# Fitting a nanobody to a Legionella winged helix-turn-helix domain

A surface that mixes charged and nonpolar groups poses a double problem for a binder. Covering its rings and aliphatic side chains can release water favorably, but covering a charge is costly unless a polar partner is supplied. Such a surface was the site here, on a winged helix-turn-helix domain-containing protein from Legionella, and the binder was a nanobody of 119 residues.

Target sequence: MKKKNSPDSLGNPPKNSQGYSNLKPNQRARILKAFKINPRLSTFTLRKMGIVSPAPRIGELREFHEIDTEWTDEADENGVMHHIALYVYYGKKSDLEGN

Starting nanobody: EVQLLESGGGLVQPGGSLRLSCAASGRTSGLRSMAWFRQAPGKERELVSEITRIGAIAYADSVKGRFTISRDNSKNTLYLQMNSLKPEDTAVYYCNAREFIGGILVEYWGQGTLVTVSS

A model of the two together, with the target as the first chain:
């Protein structure tokens, strides 16, 4: 390799040096608010909301929330069909015990 | 075990209305959602509408504004009010319920009720 470069030193700045364009707690809160209105949100829908990396945010939310993944076909803005994740929200895990 | 029993299907003219009911019985306290699906001849089953245990509702785009899902928690009964019916709404409508047992999604299905929209 032409000199292996550390992602943090040359091309991939650390998150804290980039400021907060990736405000993860804010993104997770927006996802949860959206799920309370529509329990089924696709990858495309989440990206339209400004969630640039939906899968990692959903993975973080799964620690305390019951979220299932289904697959769906959706057209992009050019009419091209994609097979993408559809996330289905069922509520907080803490509310599932004994209820 | 959850048992689901649909009713309310029938023959209706275009522009007409029907109300479907689904009575749930058995161990219903663990249910995470209830939903209506439909399957037209020669097509795959598709979600029509879903309501989760926290009250969030989803609709298929093709039925938004015409169909309304609701639930009577005191009777464990799910309803689908279908207005402005079109021939393309003709299908067998199935009640669905979901829960998680041991972290695994478990689904329950009714036998279905036929809705025919035809002049």
């Amino acid at each position: 390799m032409k000199k292996k470069n550390s992602p943090d030193s040359l091309g991939n700045p650390p998150k804290n040096s980039q400021g907060y364009s990736n405000l993860k707690p804010n993104q997770r809160a927006r996802i949860l608010k959206a799920f309370k209105i529509n329990p089924r949100l696709s990858t495309f829908t989440l990206r339209k909301m400004g969630i640039v990396s939906p899968a990692p945010r959903i993975g973080e939310l799964r620690e305390f929330h019951e979220i299932d993944t289904e697959w769906t076909d959706e057209a992009d803005e050019n009419g091209v069909m994609h097979h993408i994740a559809l996330y289905v929200y069922y509520g907080k895990k803490s509310d599932l015990e004994g209820n | 075990e959850v048992q689901l029993l649909e009713s309310g299907g029938g023959l209706v003219q275009p522009g007409g209305s029907l109300r479907l009911s689904c009575a749930a019985s058995g161990r219903t306290s663990g249910l995470r959602s209830m939903a209506w699906f439909r399957q037209a001849p020669g097509k795959e089953r598709e979600l029509v509408s879903e309501i989760t245990r926290i009250g969030a509702i989803a609709y298929a785009d093709s039925v938004k504004g015409r169909f309304t899902i609701s639930r009577d928690n005191s009777k464990n009964t799910l309803y689908l009010q279908m207005n402005s019916l079109k021939p393309e709404d003709t299908a067998v409508y199935y009640c669905n319920a979901r829960e998680f047992i041991g972290g695994i999604l478990v689904e329950y299905w009714g036998q279905g009720t036929l809705v025919t929209v035809s002049s």

All structures and outcomes described here came from computer prediction and assessment of the interface, not from measurement. Residues are numbered sequentially along each chain, not by an antibody convention.

The site comprised strand residues of the target, including Arg40, Glu66, Asp68, Glu70, Tyr89 and Tyr90, along with loop residues such as Pro39 and Leu96. The starting nanobody, whose binding loops are CDR1, CDR2 and CDR3, formed salt bridges from its Arg32, Glu50 and Arg98 to the target's Glu66, Arg40 and Glu70, respectively. Each mutant was made from, and compared with, the best design so far, called the reference.

## 1. Position 54

Isoleucine 54 to histidine, in CDR2, could be called a loss for predicted binding. The isoleucine had packed against the target's Tyr89, whereas histidine only grazed Tyr90, Gly91 and Leu96. The binder's Arg32 also stopped packing on target Glu66. A flat, polar ring apparently suited this spot less well than a branched hydrocarbon, and the starting design remained the reference.

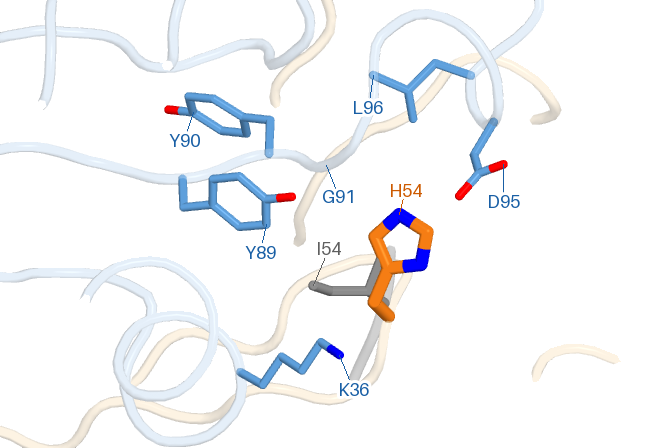
Isoleucine 54 to histidine near target Tyr89, Tyr90 and Leu96, with the old side chain gray, the new one orange and target residues blue. The close-ups each come from a single predicted structure, whose polar contacts are dashed; the text counts only contacts that most of the models share.

## 2. Positions 30, 53 and 100

With glycine 30 to serine, arginine 53 to valine and phenylalanine 100 to methionine, predicted affinity improved. Position 30 made no steady contact either way, and Val53 only brushed the target's Leu96, on which arginine had packed. In CDR3, phenylalanine had covered target Glu66, Asp68 and Tyr90, but methionine kept only Glu66. The binder's Leu105 now packed on Asp68 and Tyr90, while its Ser33 loosened from Tyr90. The slimmer methionine may have made room for the leucine, though no mutation was tested alone. This mutant became the reference.

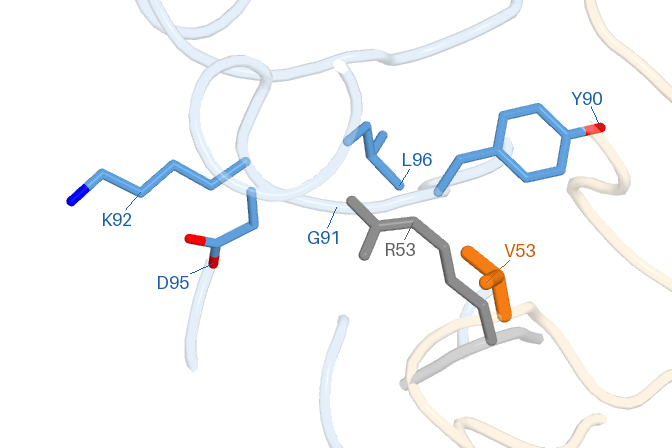
Arginine 53 to valine, with target Tyr90, Gly91 and Leu96.

## 3. Position 52

In simulations, the threonine 52 to arginine mutant was predicted to bind far less favorably than the reference. Threonine had rested against the target's Pro39, and with arginine no reliable binding arrangement emerged. A long, charged side chain probably could not be accommodated against this nonpolar ring. The mutation was dropped.

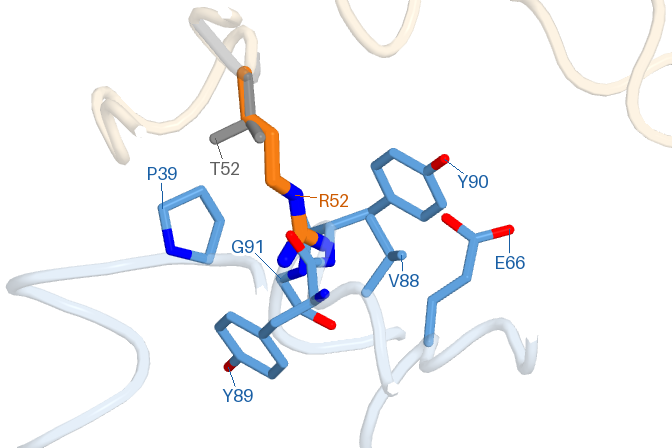
Threonine 52 to arginine, laid onto the earlier design's pose, with target Pro39, Tyr89 and Tyr90.

## 4. Positions 50, 54 and 105

According to the model, glutamate 50 to serine, isoleucine 54 to leucine and leucine 105 to isoleucine together lowered affinity. Short, uncharged serine gave up the salt bridge to the target's Arg40. Position 54 moved from target Tyr89 and Gly91 to Leu96, while position 105 kept its partners. The missing ion pair was a plausible cause, but could not be separated from the repacking. The reference stood.

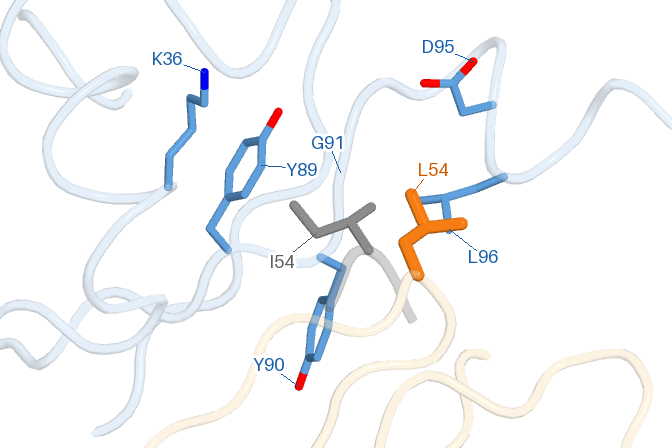
Isoleucine 54 to leucine, with target Tyr89, Gly91 and Leu96.

## 5. Positions 53, 58 and 100

With valine 53 to arginine, alanine 58 to serine and methionine 100 to tyrosine in place, predicted binding was much weaker. The complex could not be modelled with confidence, leaving no new contacts to interpret. Serine added a hydroxyl where alanine had packed on the target's Pro39 and Arg40, and tyrosine added bulk beside Glu66. Either might have interfered; arginine 53 had at least been tolerated in the starting design. None was kept.

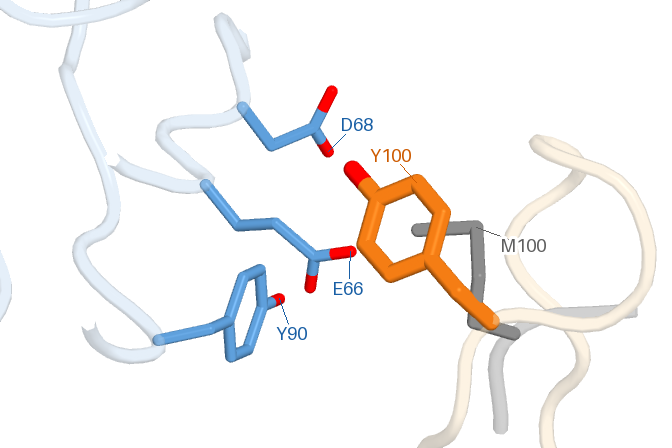
Methionine 100 to tyrosine, with target Glu66, Asp68 and Tyr90.

## 6. Positions 32, 33 and 105

Arginine 32 to histidine, serine 33 to tryptophan and leucine 105 to tyrosine amounted to a heavy loss for predicted binding. No dependable pose was found. Histidine, shorter and mostly neutral, was unlikely to reproduce arginine's salt bridge to the target's Glu66, and the larger rings at 33 and 105 may have crowded target Tyr90. The set was discarded.

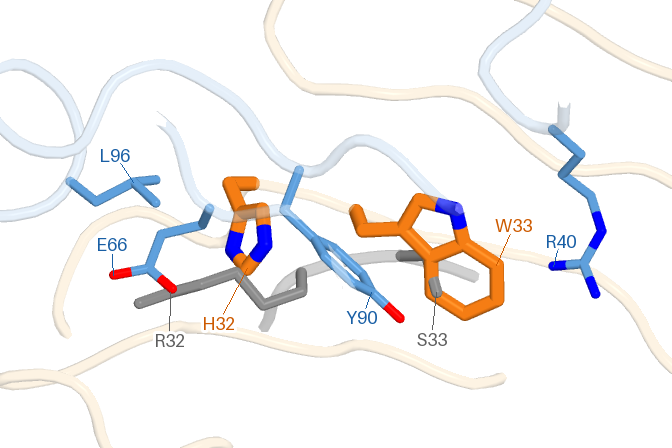
Arginine 32 to histidine and serine 33 to tryptophan, with target Glu66, Tyr90 and Leu96.

## 7. Position 52

After threonine 52 to valine, computed affinity rose. Valine retained the packing on the target's Pro39 and added Tyr90, while the binder's Ala56 gained contact with target Lys36. The two side chains have nearly the same shape, with a methyl replacing a hydroxyl. Together with the arginine result, this suggested a compact, nonpolar niche. Val52 entered the reference.

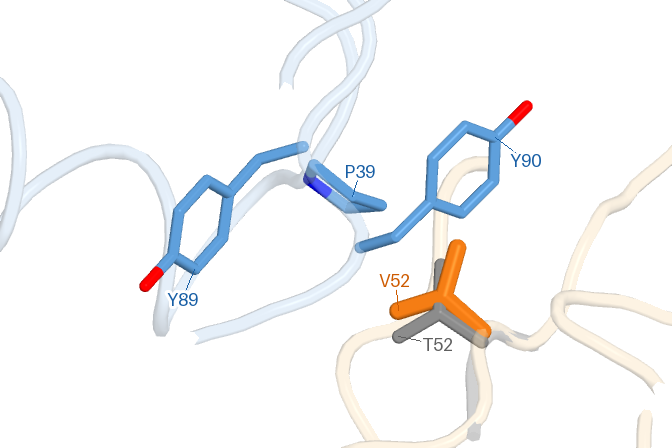
Threonine 52 to valine, with target Pro39, Tyr89 and Tyr90.

## 8. Positions 29 and 102

The mutant combining serine 29 to proline and glycine 102 to arginine was predicted to bind more favorably than the reference. Neither original residue had made steady contact. Pro29 only skimmed the target's Glu97, but Arg102 formed a backbone-to-backbone hydrogen bond with target Gly98. The binder's Arg32 gained a hydrogen bond to the Glu97 backbone, and its Met100 packed on Gly98.

Both mutations restrict backbone freedom, so they may have shaped CDR1 and CDR3 to receive the target's tail. Their separate contributions were unknown, and both were carried forward.

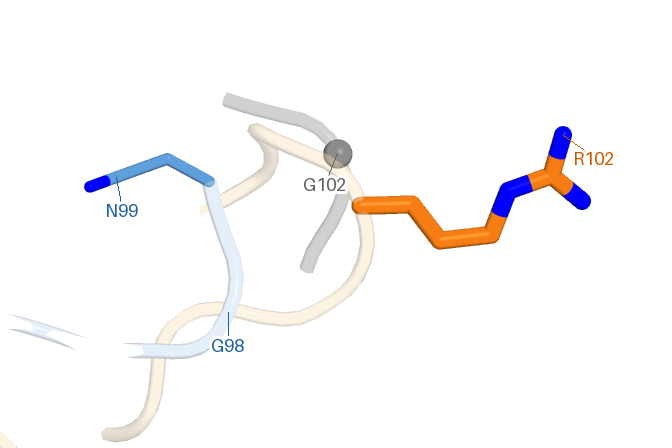
Glycine 102 to arginine, with target Gly98 and Asn99.

## 9. Positions 57, 101 and 103

The model indicated that isoleucine 57 to tyrosine, isoleucine 101 to threonine and glycine 103 to serine probably reduced affinity. Positions 57 and 101 stayed at the fringe of the interface. Gly103, however, had shared a backbone hydrogen bond with the target's Gly98, which serine lost, and the binder's Met100 and Arg102 also released that residue. The loop may have needed a conformation that glycine adopts more easily. The reference was unchanged.

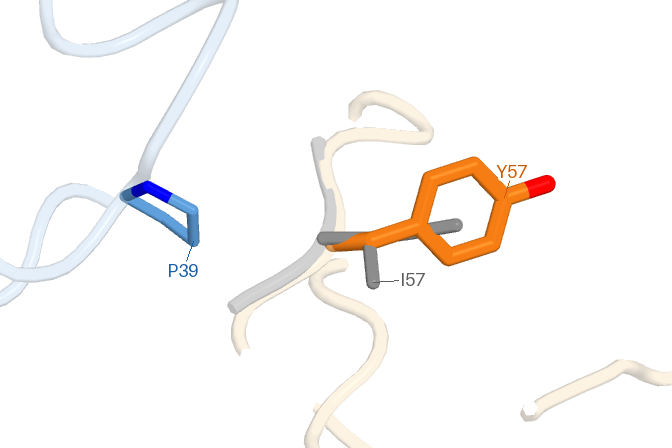
Isoleucine 57 to tyrosine, with target Pro39.

## 10. Positions 32, 98 and 103

With arginine 32 to phenylalanine, arginine 98 to methionine and glycine 103 to glutamine, modelled binding was far weaker. The nanobody adopted a different pose, with Phe32 making no steady contact, Met98 on the target's Lys33 and Lys36, and Gln103 on its Lys48. Removing the partners of target Glu66 and Glu70 probably helped to dislodge it. These mutations were set aside.

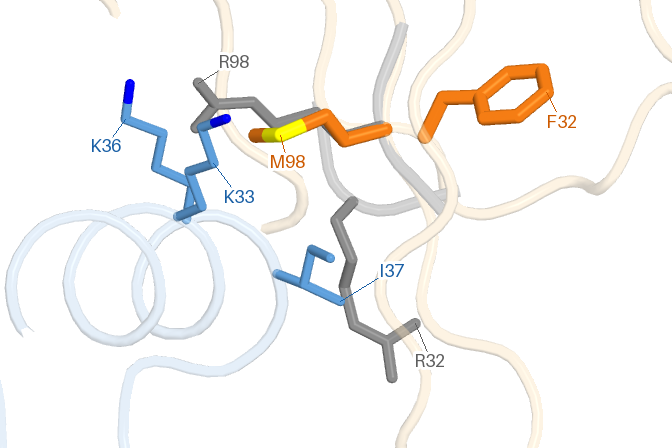
Arginine 32 to phenylalanine and arginine 98 to methionine, with the old binder laid onto the new pose near target Lys33, Lys36 and Ile37.

## 11. Positions 33 and 103

Serine 33 to arginine with glycine 103 to glutamate counted as a large predicted setback. No trustworthy complex resulted. Arginine may have been too large for a position bordering the target's Tyr90, and glutamate may have disturbed the backbone pairing with target Gly98. Neither was retained.

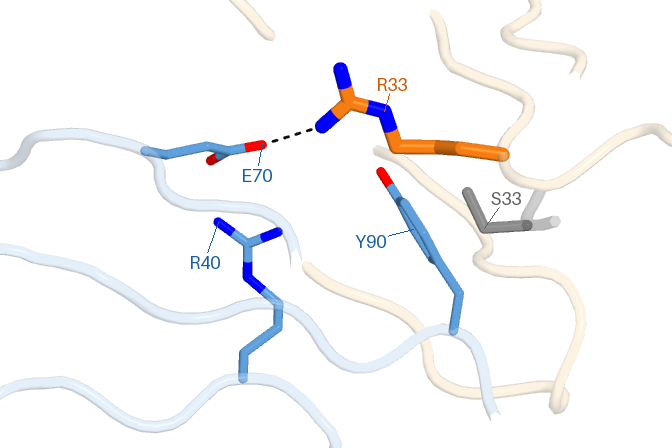
Serine 33 to arginine, with target Arg40, Glu70 and Tyr90.

## 12. Position 98

Following arginine 98 to serine, predicted affinity fell sharply. This CDR3 arginine had formed a salt bridge with the target's Glu70 and a hydrogen bond to Tyr90; without it, the nanobody could not be placed confidently. Those interactions apparently outweighed any repulsion from the target's nearby Arg40. Arginine stayed.

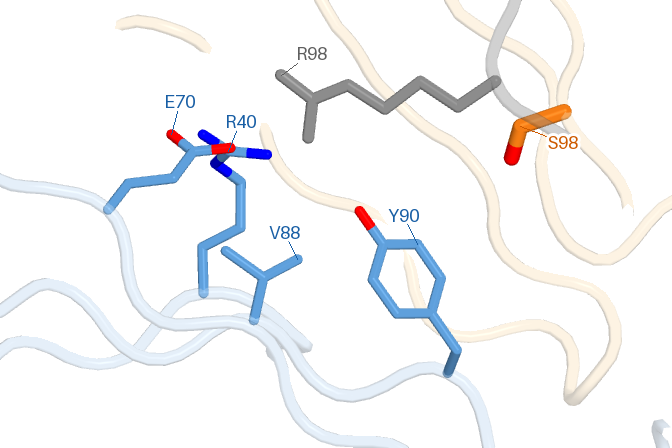
Arginine 98 to serine, with target Arg40, Glu70 and Tyr90.

## 13. Positions 32, 52 and 100

From simulations, the mutant carrying arginine 32 to isoleucine, valine 52 to alanine and methionine 100 to valine was expected to bind far less favorably. No convincing pose emerged. Isoleucine could not pair with the target's Glu66, and the shorter side chains at 52 and 100 presumably reduced packing around target Pro39 and Gly98, respectively. The reference held.

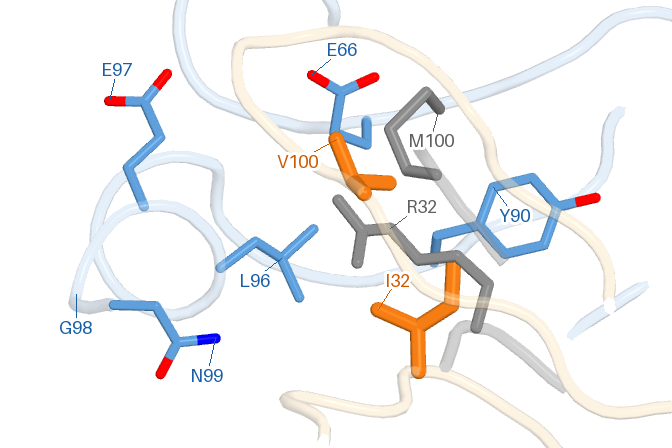
Arginine 32 to isoleucine and methionine 100 to valine, with target Glu66, Tyr90, Leu96 and Gly98.

## 14. Position 105

By the model's estimate, leucine 105 to lysine lowered affinity. Lysine gained a salt bridge to the target's Asp68 but abandoned leucine's packing on Tyr90. The binder's Arg32 also lost its hydrogen bonds to target Glu97 and Asn99, and Met100 left target Gly98. An ion pair must repay the cost of shedding water, and this one apparently could not cover those losses as well. Leucine was kept.

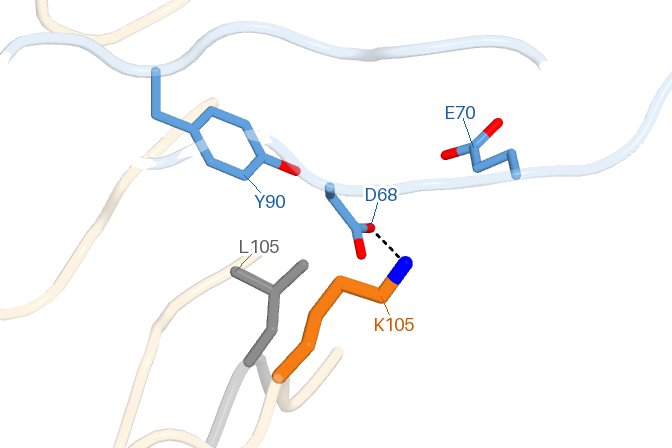
Leucine 105 to lysine, with target Asp68, Glu70 and Tyr90.

## 15. Position 32

With arginine 32 to serine in place, binding was predicted to be weaker. Arginine had packed on the target's Glu66, Tyr90 and Leu96, paired its charge with Glu66, and hydrogen-bonded to Asn99 and the Glu97 backbone. Serine retained only the Tyr90 packing. The binder's Ser33 and Arg98 settled against Tyr90 and its Met100 against Asp68, but Met100 and Arg102 lost target Gly98, and Leu105 lost Tyr90. Arginine thus seemed to help organize the surrounding interface, and it was retained.

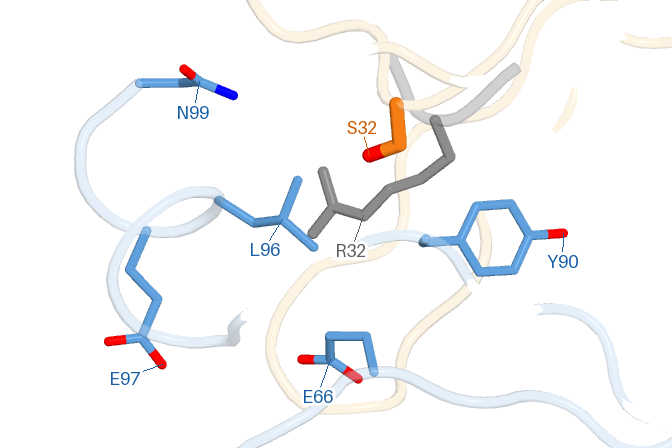
Arginine 32 to serine, with target Glu66, Tyr90, Leu96, Glu97 and Asn99.

## 16. Positions 33 and 53

Serine 33 to leucine with valine 53 to isoleucine was a major loss in predicted terms. Leu33 packed on the target's Tyr90, while Ile53 stayed as peripheral as valine. The binder's Arg32 lost its packing on target Glu66 and its hydrogen bond to Glu97, and Ala58 left target Arg40. Added bulk may have shifted the nanobody, although these contacts did not fully explain so large a decline. The pair was dropped.

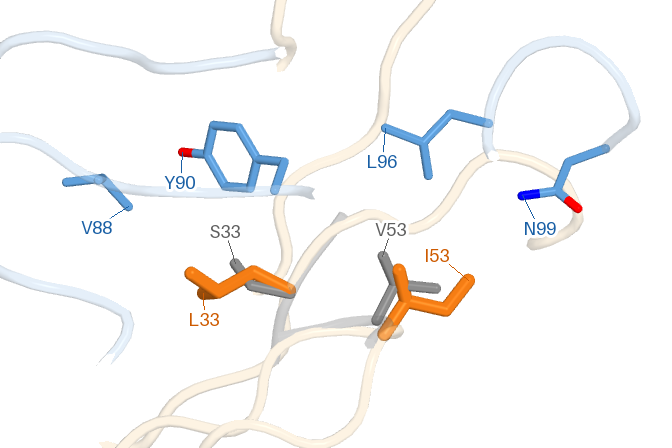
Valine 53 to isoleucine and serine 33 to leucine, with target Val88, Tyr90 and Leu96.

## 17. Positions 29, 52 and 100

After proline 29 to lysine, valine 52 to isoleucine and methionine 100 to tyrosine, computed affinity was greatly reduced. Lys29 made no steady contact, and Ile52 kept valine's partners. Tyr100 gained packing on the target's Tyr90 and a hydrogen bond to Asp68, but left Gly98. The hydrogen bonds from the binder's Arg32 and Arg102 to the target's tail also vanished, which may have outweighed the local gains. The reference was not replaced.

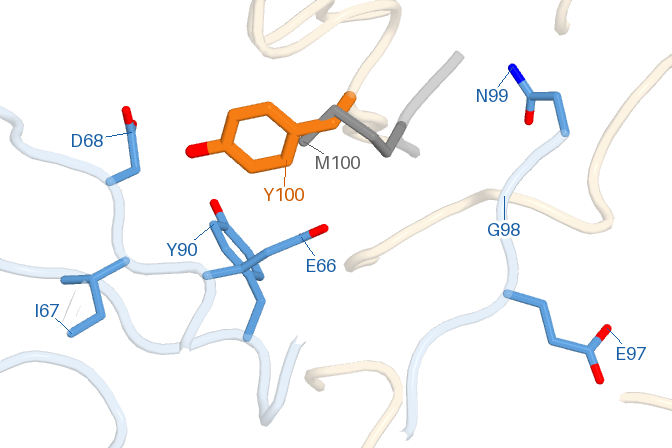
Methionine 100 to tyrosine, with target Glu66, Asp68, Tyr90 and Gly98.

## What the predictions favored at this site

The best design was mutant 8, which differed from the start by Pro29, Ser30, Val52, Val53, Met100 and Arg102. It had a confidently modelled interface and was predicted to bind far better than the starting nanobody.

Final nanobody: EVQLLESGGGLVQPGGSLRLSCAASGRTPSLRSMAWFRQAPGKERELVSEIVVIGAIAYADSVKGRFTISRDNSKNTLYLQMNSLKPEDTAVYYCNAREMIRGILVEYWGQGTLVTVSS

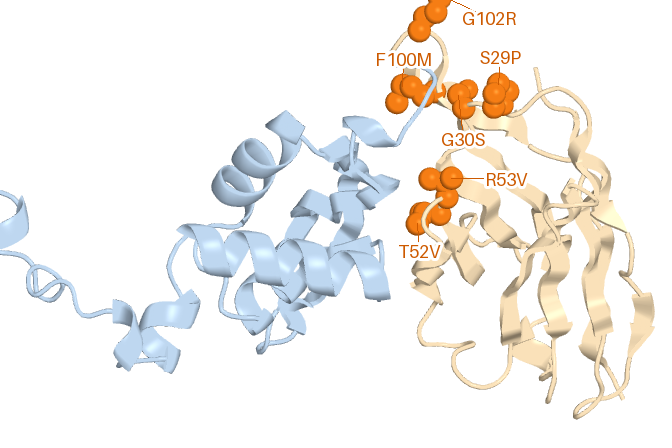
The final complex, with the target pale blue, the binder pale orange and side chains that differ from the start as orange spheres.

The predictions favored long, positive side chains at binder positions 32 and 98, facing the target's Glu66 and Glu70; single mutations supported both arginines. Binder Glu50 complemented target Arg40, though it was never tested alone.

Between these charges, they favored aliphatic packing: the binder's Val52 against target Pro39 and Tyr90, Ile54 against Tyr89, and Leu105 against Tyr90. The binder's Leu47, Ala56 and Ala58 completed the contact around target Pro39 and Arg40. The target's tail was held by Arg32, Met100 and the backbone of Arg102 and Gly103.

The changes to avoid were removing the arginine at 32 or 98, placing a charge at 52 or 105, and putting histidine at 54. Larger residues at 33, tyrosine at 100 and replacements for Gly103 also accompanied poorer predictions, but only in combination with other mutations. A new contact was of little predicted value when it came at the expense of the existing network.